# Nanobody changes against a cyanobacterial peptide ABC transporter substrate-binding protein

The nanobody covers a largely hydrophobic surface of β-strands and adjoining loops, where methionine, leucine and valine side chains lie among a few polar groups. This surface belongs to a peptide ABC transporter substrate-binding protein from Cyanophyceae, possibly a single domain of it.

Target sequence: MSQPDPSSIHLRHSAFLPAAKNPQPTEPAAESRELVQLMVIGSAQGIESTIQNLHLRGFAHINEWSLIMPHSSGKLMRVLTRWVQQQP

Starting nanobody: QVQLQESGGGLVQAGGSLRLSCAASGSLSDGIPAGWYRQAPGKQREFVAISLLLIIQYAGSVKGRFTISRDNAKNTVYLQMNSLEPEDTAVYYCNVYKGRQQYWGQGTQVTVSA

Folding the sequences together gives this model.
């Protein structure tokens, strides 16, 4: 589980930031941030293992992820949603 | 607690269209996953479509023919069903994932005649 490669040329506004520390859903001004979603797709066991590993690395608490949901591939998914501050 | 009420089902000829609606009794926001499942007689309930913020997923059998959408101001989720086939005959259920639980409507019957 390396973090996404920052050298990706398809750069979106995604900042190389872990989950925000603030437990309250605080929305900055719309021009200053965007929603980013991370999907983990796989078997229930594979998803759980991945999320536990990310939790151990301090990326996101287990409870921040959505409930398990179907994915169009026929596999399962869980989704983490983050507000990401845009840099000028 | 979320109460869900589906409507818009009925009898339609193959090739026809129907639009299902799902009214929620509580507030829906973009962060609350909402979707559609269906159950044909003698079969297990199967996934049809789900919407969550930037994510929309469809079962392969309906992709390109069905479109999920939502109007959060009306607390309503829609399923536009085009090019209907007899195999689409089922009871269609709306569901919402909230508070780490799933909530279900009572279902609306869709019958597609040959």
């Amino acid at each position: 589980m390396s973090q996404p490669d920052p050298s990706s040329i398809h750069l979106r506004h995604s900042a190389f930031l872990p989950a925000a520390k603030n437990p309250q859903p605080t929305e900055p001004a719309a021009e200053s941030r965007e929603l980013v979603q991370l999907m983990v797709i796989g078997s229930a066991q594979g998803i759980e293992s991945t999320i536990q590993n990310l939790h151990l690395r301090g990326f996101a608490h287990i409870n921040e992820w959505s409930l398990i949901m179907p994915h169009s591939s026929g596999k399962l998914m869980r989704v983490l949603t983050r507000w990401v501050q845009q840099q000028p | 607690q979320v109460q869900l009420q589906e409507s818009g089902g009925g009898l339609v000829q193959a090739g026809g269209s129907l639009r299902l609606s799902c009214a929620a009794s509580g507030s829906l926001s973009d962060g609350i996953p909402a979707g559609w499942y269906r159950q044909a007689p003698g079969k297990q309930r199967e996934f049809v479509a789900i919407s969550l913020l930037l994510i929309i997923q469809y079962a392969g059998s309906v992709k390109g023919r069905f479109t999920i959408s939502r109007d959060n101001a009306k607390n309503t989720v829609y399923l536009q069903m085009n090019s209907l086939e007899p195999e689409d005959t089922a009871v269609y259920y709306c569901n919402v994932y909230k508070g780490r639980q799933q909530y279900w409507g009572q279902g609306t019957q869709v019958t597609v005649s040959a």

All structures and binding effects are computed estimates, presumably reasonable but never measured. Numbering is sequential along each chain, not by antibody convention. Each trial modifies, and is compared with, the parent: the best design so far.

Initially, CDR2 residues L52, L53, L54 and I55 lie across target L35, Q37, M39, V79 and T81, while binder Q57 hydrogen-bonds to target H71 and S72. Binder P33, I50 and Y97 meet target M69, and framework residues Y37 and F47 rest on target P70.

## Trial 1: I to N at position 55

With I changed to N at position 55, the nanobody is predicted to bind far more tightly and becomes the parent. The isoleucine touches target Q37, M39 and V79, whereas the polar asparagine touches only M39. However, binder L52 gains target M39 and M69, and the backbone of binder G31 hydrogen-bonds to target Q37. The benefit may come from this resettling of the loops.

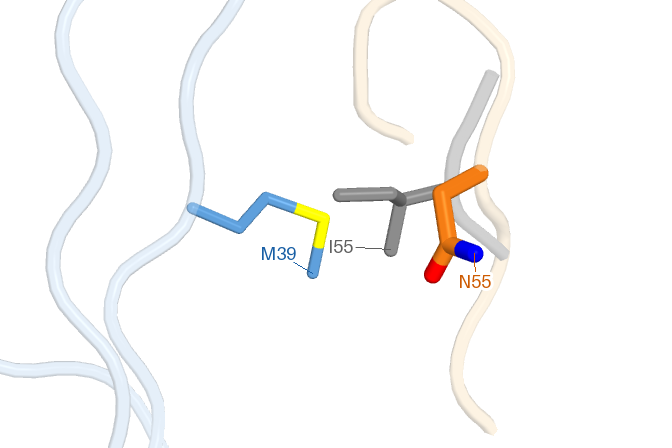
I (gray) to N (orange) at position 55 beside target M39 (blue), with the old binder laid onto the new pose. The close-ups each come from a single predicted structure, whose polar contacts are dashed; the text follows the consensus of the predictions, so the two can differ.

## Trial 2: L to M at position 53, Q to E at position 57

Changing L to M at 53 and Q to E at 57 gives much weaker predicted binding. In the parent, L53 lies against target L35, V36 and Q37, and binder Q57 hydrogen-bonds to target H71 and S72. Methionine is more flexible, and glutamate trades a hydrogen-bond donor for a charge. Either could matter, but the variant cannot be placed reliably.

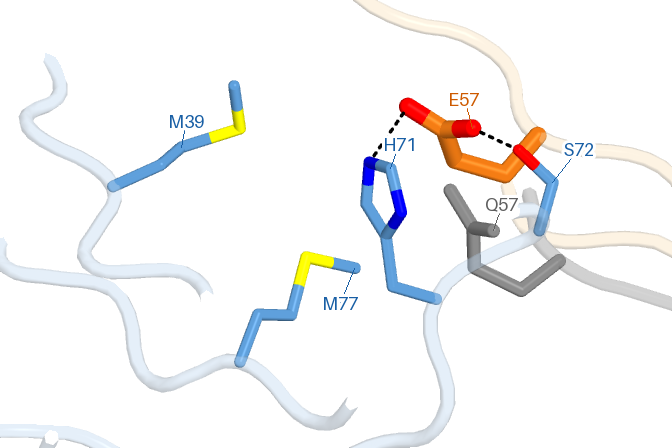
Q to E at position 57, with target H71, S72 and M77.

## Trial 3: I to F at position 50, L to F at position 52, R to H at position 100

This variant, with I to F at 50, L to F at 52 and R to H at 100, is predicted to bind far worse. The parent's I50 touches target M69, its L52 touches target M39, M69 and M77, and its R100 hydrogen-bonds to target N63. Two added rings might crowd the methionines, though no dependable pose emerges to show this.

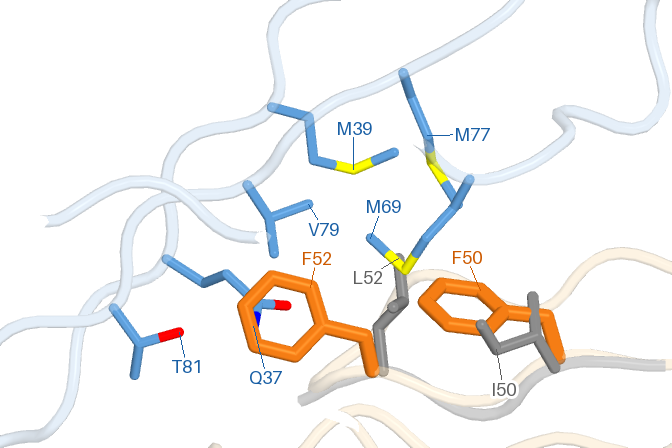
I to F at position 50 and L to F at position 52, laid onto the parent's pose near target M39, M69 and M77.

## Trial 4: D to M at position 30, Y to L at position 58

Together, D to M at 30 and Y to L at 58 are predicted to tighten binding, and both are carried forward. In CDR1, D30 only grazes target L35, while methionine settles against L35 and W83, nonpolar partners that suit it better than they suit a carboxylate. Binder Y58 hardly reaches target S72, but L58 forms a backbone hydrogen bond with it. Binder Q57 also gains target M77. Either change could be responsible.

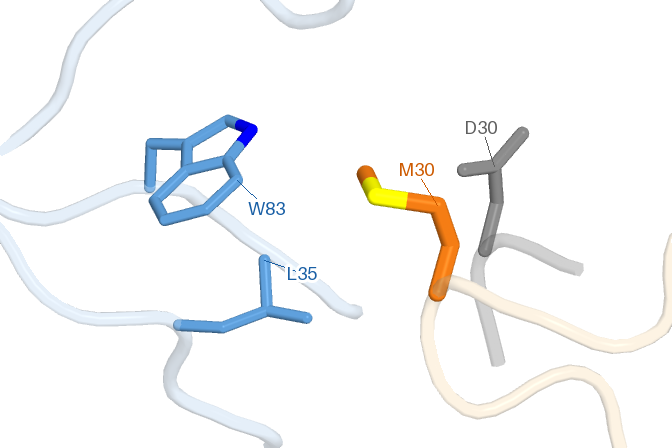
D to M at position 30, with target L35 and W83.

## Trial 5: M to D at position 30, L to F at position 52

Reverting M to D at 30 while changing L to F at 52 is predicted to weaken binding greatly. Position 30 loses target L35 and W83, and position 52 leaves target M39 and M77 for S66, M69 and V79. The nanobody shifts, breaking the backbone hydrogen bonds from its G31 and L53 to target Q37. The ring's new contacts apparently fail to compensate.

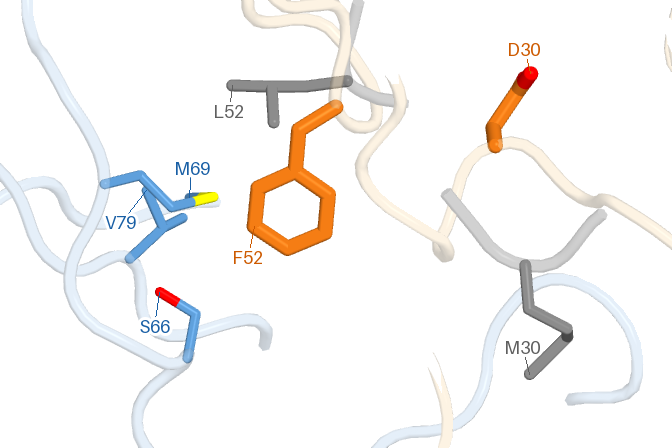
L to F at position 52 and M to D at position 30, with target S66, M69 and V79 and the old binder laid onto the new pose.

## Trial 6: L to F at position 52

With only L to F at 52, the design is again predicted to bind far more weakly. The ring reaches target V79 but gives up M39 and M77. As the binder moves, its M30 loses target L35 and W83, and its L53 loses target V36. In this parent, the bulkier side chain seems to displace more than it adds.

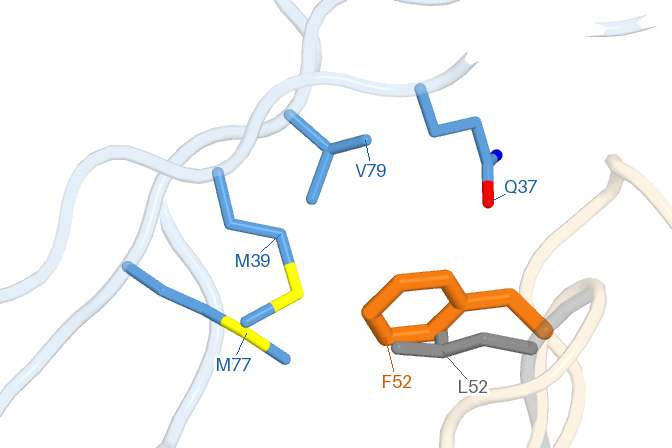
L to F at position 52 near target M39, M77 and V79, with the old binder laid onto the new pose.

## Trial 7: L to F at position 53, N to I at position 55, R to Q at position 100

Predicted binding is far worse after L to F at 53, N to I at 55 and R to Q at 100. F53 retains target L35 and Q37 but loses V36 and the backbone hydrogen bond to Q37. I55 spreads over target Q37, M39, M77 and V79. Q100 touches target L67, relieving the like-charge encounter with R78 but forfeiting arginine's hydrogen bond to the W65 backbone.

Binder L52 and L54 gain backbone bonds to target Q37, while binder G31 loses its own, and contacts with target W83 and P70 are lost. No single cause stands out.

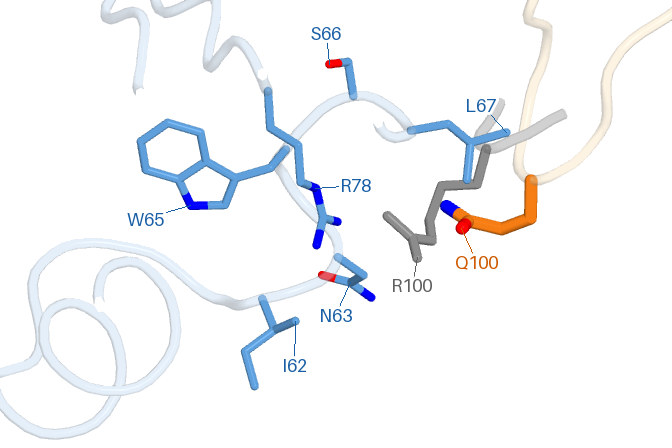
R to Q at position 100, with target N63, W65, L67 and R78.

## Trial 8: N to I at position 55

Changing N to I at 55 alone yields a design predicted to bind much more weakly. Isoleucine rests against target M39, which asparagine merely brushes, and binder Q57 loses its packing against target S72. These small differences do not explain so large an effect.

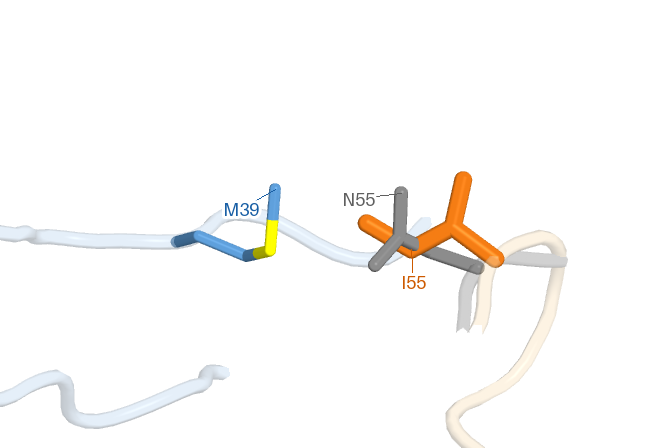
N to I at position 55 beside target M39, with the old binder laid onto the new pose.

## Trial 9: P to D at position 33

The change of P to D at 33 is predicted to make binding far worse. Aspartate keeps proline's contact with target M69 and adds a hydrogen bond to Q37. Yet binder M30 loses target L35 and W83, and binder G31 loses its bond to target Q37. Replacing a rigid ring with a charge beside nonpolar surface may unsettle CDR1.

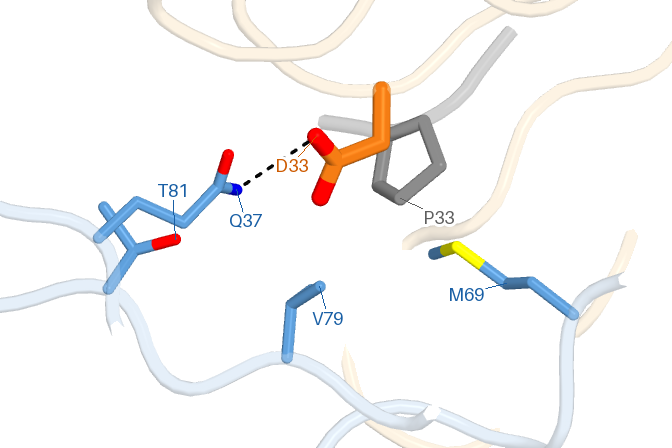
P to D at position 33, with target Q37, M69 and V79.

## Trial 10: N to Y at position 55, Y to H at position 97

A nanobody carrying N to Y at 55 and Y to H at 97 is predicted to bind worse. Y55 meets target M39 more fully than asparagine does, and H97 keeps tyrosine's partners, target L67 and M69. Elsewhere, new contacts form with target L67, V79 and T81, but binder M30, L52 and Q57 lose target W83, M39 and M77, respectively. That exchange may be unfavorable overall.

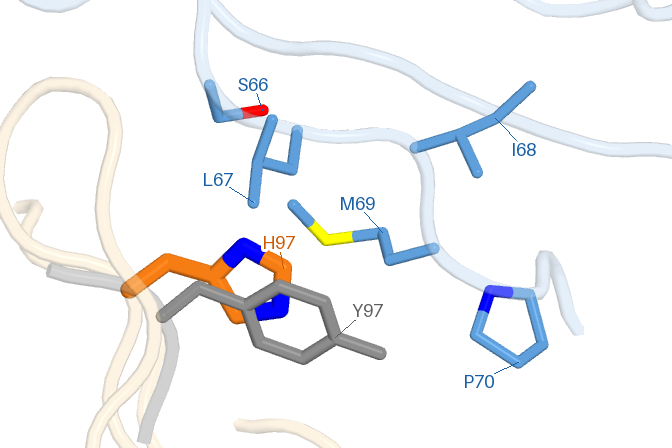
Y to H at position 97, with target L67 and M69.

## Trial 11: S to T at position 29, L to F at position 52, N to I at position 55

Combining S to T at 29, L to F at 52 and N to I at 55 gives tighter predicted binding and a new parent. Position 29 has no stable contact before or after. F52 trades target M39 and M77 for M69 and V79, while I55, in place of a glancing asparagine, covers target Q37, M39, M77 and V79. In the shifted pose, the backbones of binder F52 and L54 hydrogen-bond to target Q37, and that of binder G31 no longer does. Binder L54 gains target L35, while binder M30 loses target L35 and W83.

F52 and I55 are each strongly unfavorable alone in the same parent. They plausibly cooperate, with isoleucine covering the methionines that the ring vacates, although a contribution from T29 cannot be excluded.

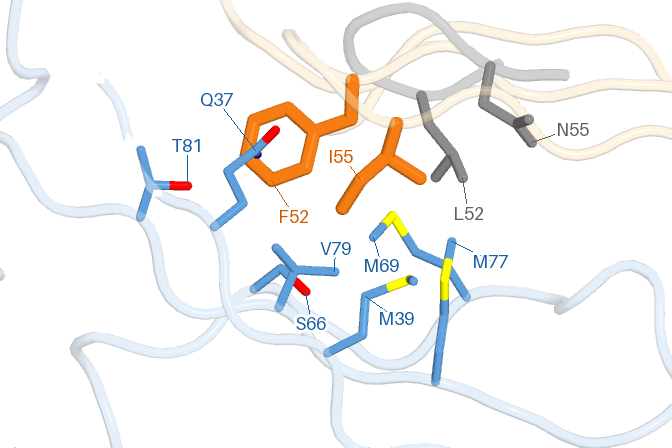
L to F at position 52 and N to I at position 55, with target Q37, M39, M69, M77 and V79.

## Trial 12: I to P at position 55

After I to P at 55, the design is predicted to bind far more weakly, and its placement is uncertain. Isoleucine spans target Q37, M39, M77 and V79. Proline has less reach and constrains the backbone, so it may both uncover this patch and distort CDR2.

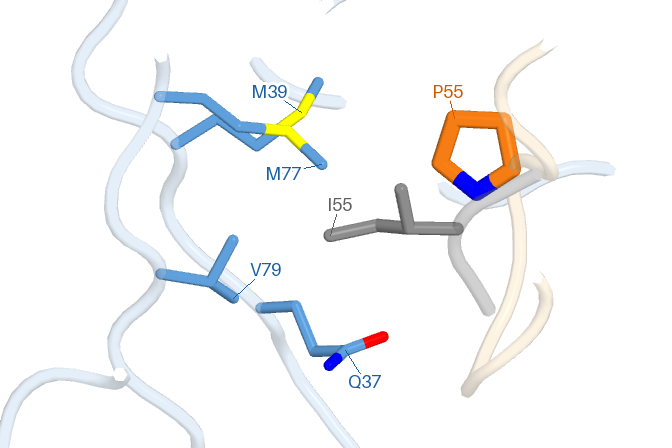
I to P at position 55, laid onto the parent's pose near target Q37, M39, M77 and V79.

## Trial 13: T to I at position 29, F to L at position 52, L to E at position 54

Much worse binding is predicted for T to I at 29, F to L at 52 and L to E at 54. Position 29 still has no lasting contact. L52 returns from target M69 and V79 to M39 and M77, while charged E54 loses leucine's hold on target L35 and Q37. The binder moves, regaining some CDR1 contacts, but its I55 loses target Q37, M77 and V79. This fits cooperation between 52 and 55, though glutamate could also be responsible.

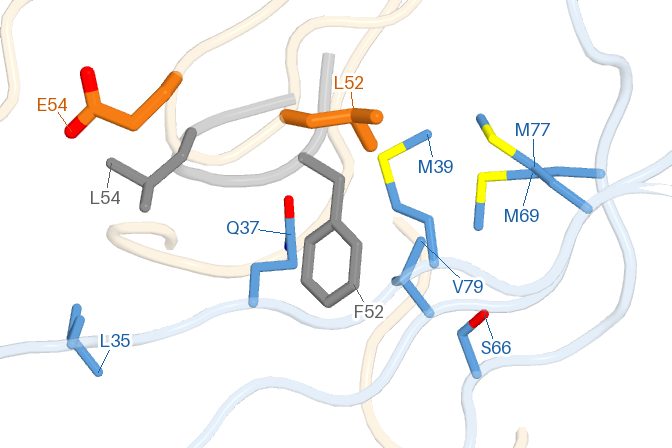
F to L at position 52 and L to E at position 54, with target L35, Q37, M39, M69, M77 and V79.

## Trial 14: I to S at position 50, I to V at position 55, L to Y at position 58

The changes I to S at 50, I to V at 55 and L to Y at 58 sharply weaken predicted binding. The parent's isoleucines together cover target M39, M69, M77 and V79, while its L58 just skims target S72. Smaller side chains at 50 and 55 probably cover less of this nonpolar surface, but no reliable pose confirms it.

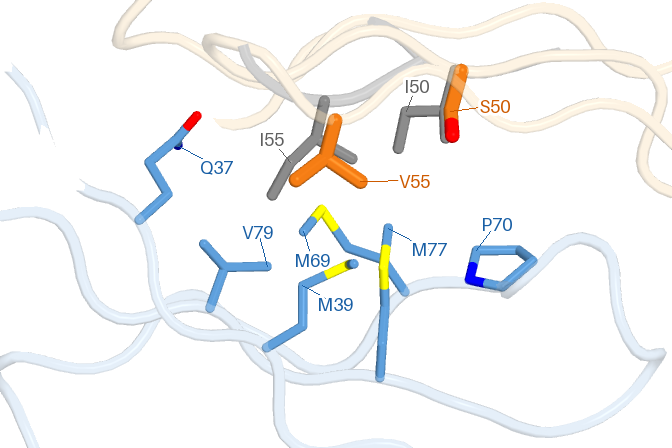
I to S at position 50 and I to V at position 55, laid onto the parent's pose near target M39, M69, M77 and V79.

## Trial 15: L to V at position 54, Q to T at position 57

With L to V at 54 and Q to T at 57, the nanobody is predicted to bind much worse. V54 keeps target Q37 but no longer reaches L35. T57 retains the hydrogen bond to the target S72 backbone, losing glutamine's other bonds to H71 and S72 and its packing there and on M77. Both replacements appear too short, even though binder I50 gains target P70.

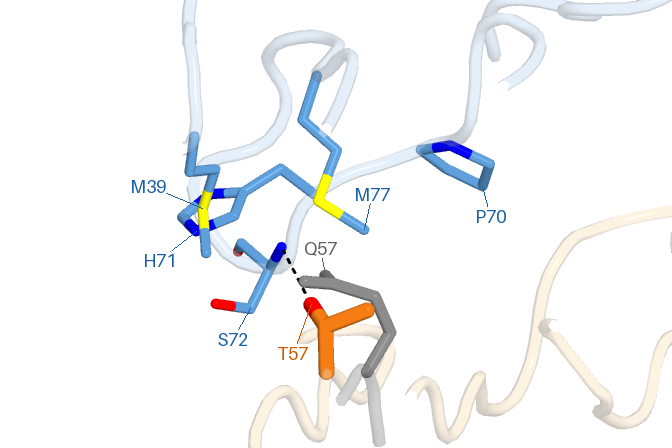
Q to T at position 57, with target H71, S72 and M77.

## Trial 16: I to G at position 50

On its own, I to G at 50 leaves a design predicted to bind far more weakly, with no well-defined pose. Glycine removes the side chain that meets target M69 and makes the backbone more flexible. Either effect could undermine the interface.

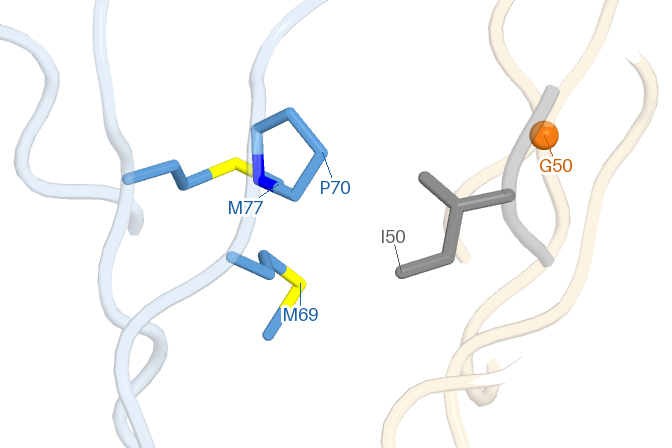
I to G at position 50, with target M69, P70 and M77.

## Trial 17: I to Y at position 50, Q to H at position 57, Q to F at position 101

Changing I to Y at 50, Q to H at 57 and Q to F at 101 is predicted to make binding far worse. Tyrosine may be too large for isoleucine's place against target M69, and histidine may not reproduce glutamine's bonds to target H71 and S72. The parent's Q101 only brushes target L67. The variant's own contacts are too uncertain to separate these possibilities.

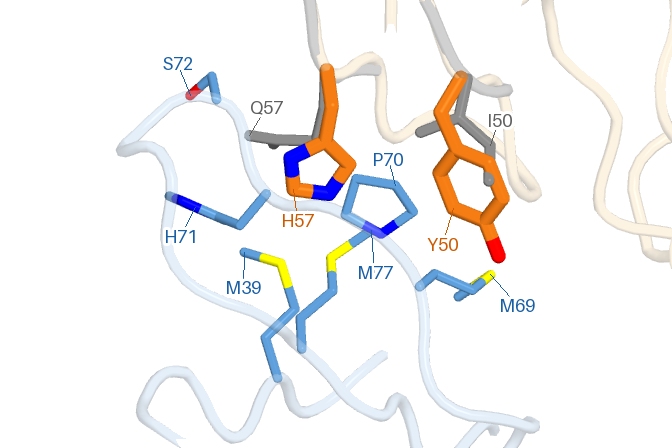
I to Y at position 50 and Q to H at position 57, laid onto the parent's pose near target M69, H71 and S72.

## The best design and what the target favors

The best design comes from trial 11 and is predicted to bind far more tightly than the start, through a confidently modelled interface. It carries S to T at position 29, D to M at 30, L to F at 52 and Y to L at 58. Position 55 is back to isoleucine.

Final nanobody: QVQLQESGGGLVQAGGSLRLSCAASGSLTMGIPAGWYRQAPGKQREFVAISFLLIIQLAGSVKGRFTISRDNAKNTVYLQMNSLEPEDTAVYYCNVYKGRQQYWGQGTQVTVSA

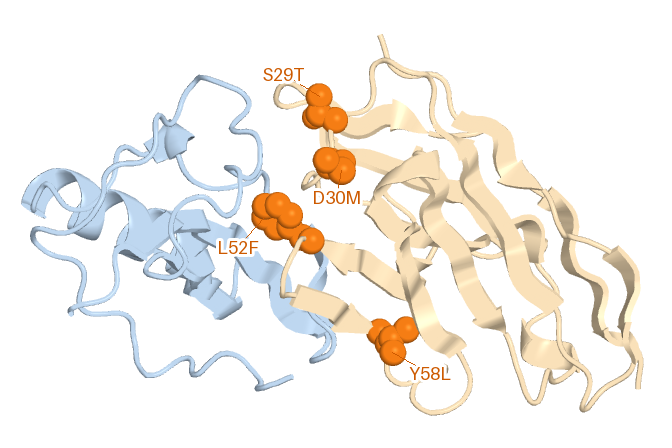
The final complex, with the target pale blue, the binder pale orange and side chains that differ from the start as orange spheres.

The predictions favor a hydrophobic CDR2 across the target's strands: binder I50 on target M69, F52 on M69 and V79, I55 on M39, M77 and V79, and leucines at 53 and 54 on L35 and Q37. Polar anchors come from the backbones at 52 and 54, bonded to target Q37, and from a glutamine at 57 that reaches target H71 and S72. Around this core, binder P33 and Y97 meet target M69, and framework aromatics Y37 and F47 cover target P70.

Positions 52 and 55 appear best chosen together, with leucine accompanying asparagine or, as in the best design, phenylalanine accompanying isoleucine. The predictions disfavor mixing those pairs, as well as aspartate at 33, glycine at 50 and proline at 55. They also argue against serine or aromatics at 50, shorter or acidic residues at 54 and replacing glutamine at 57, although that evidence comes only from combined changes.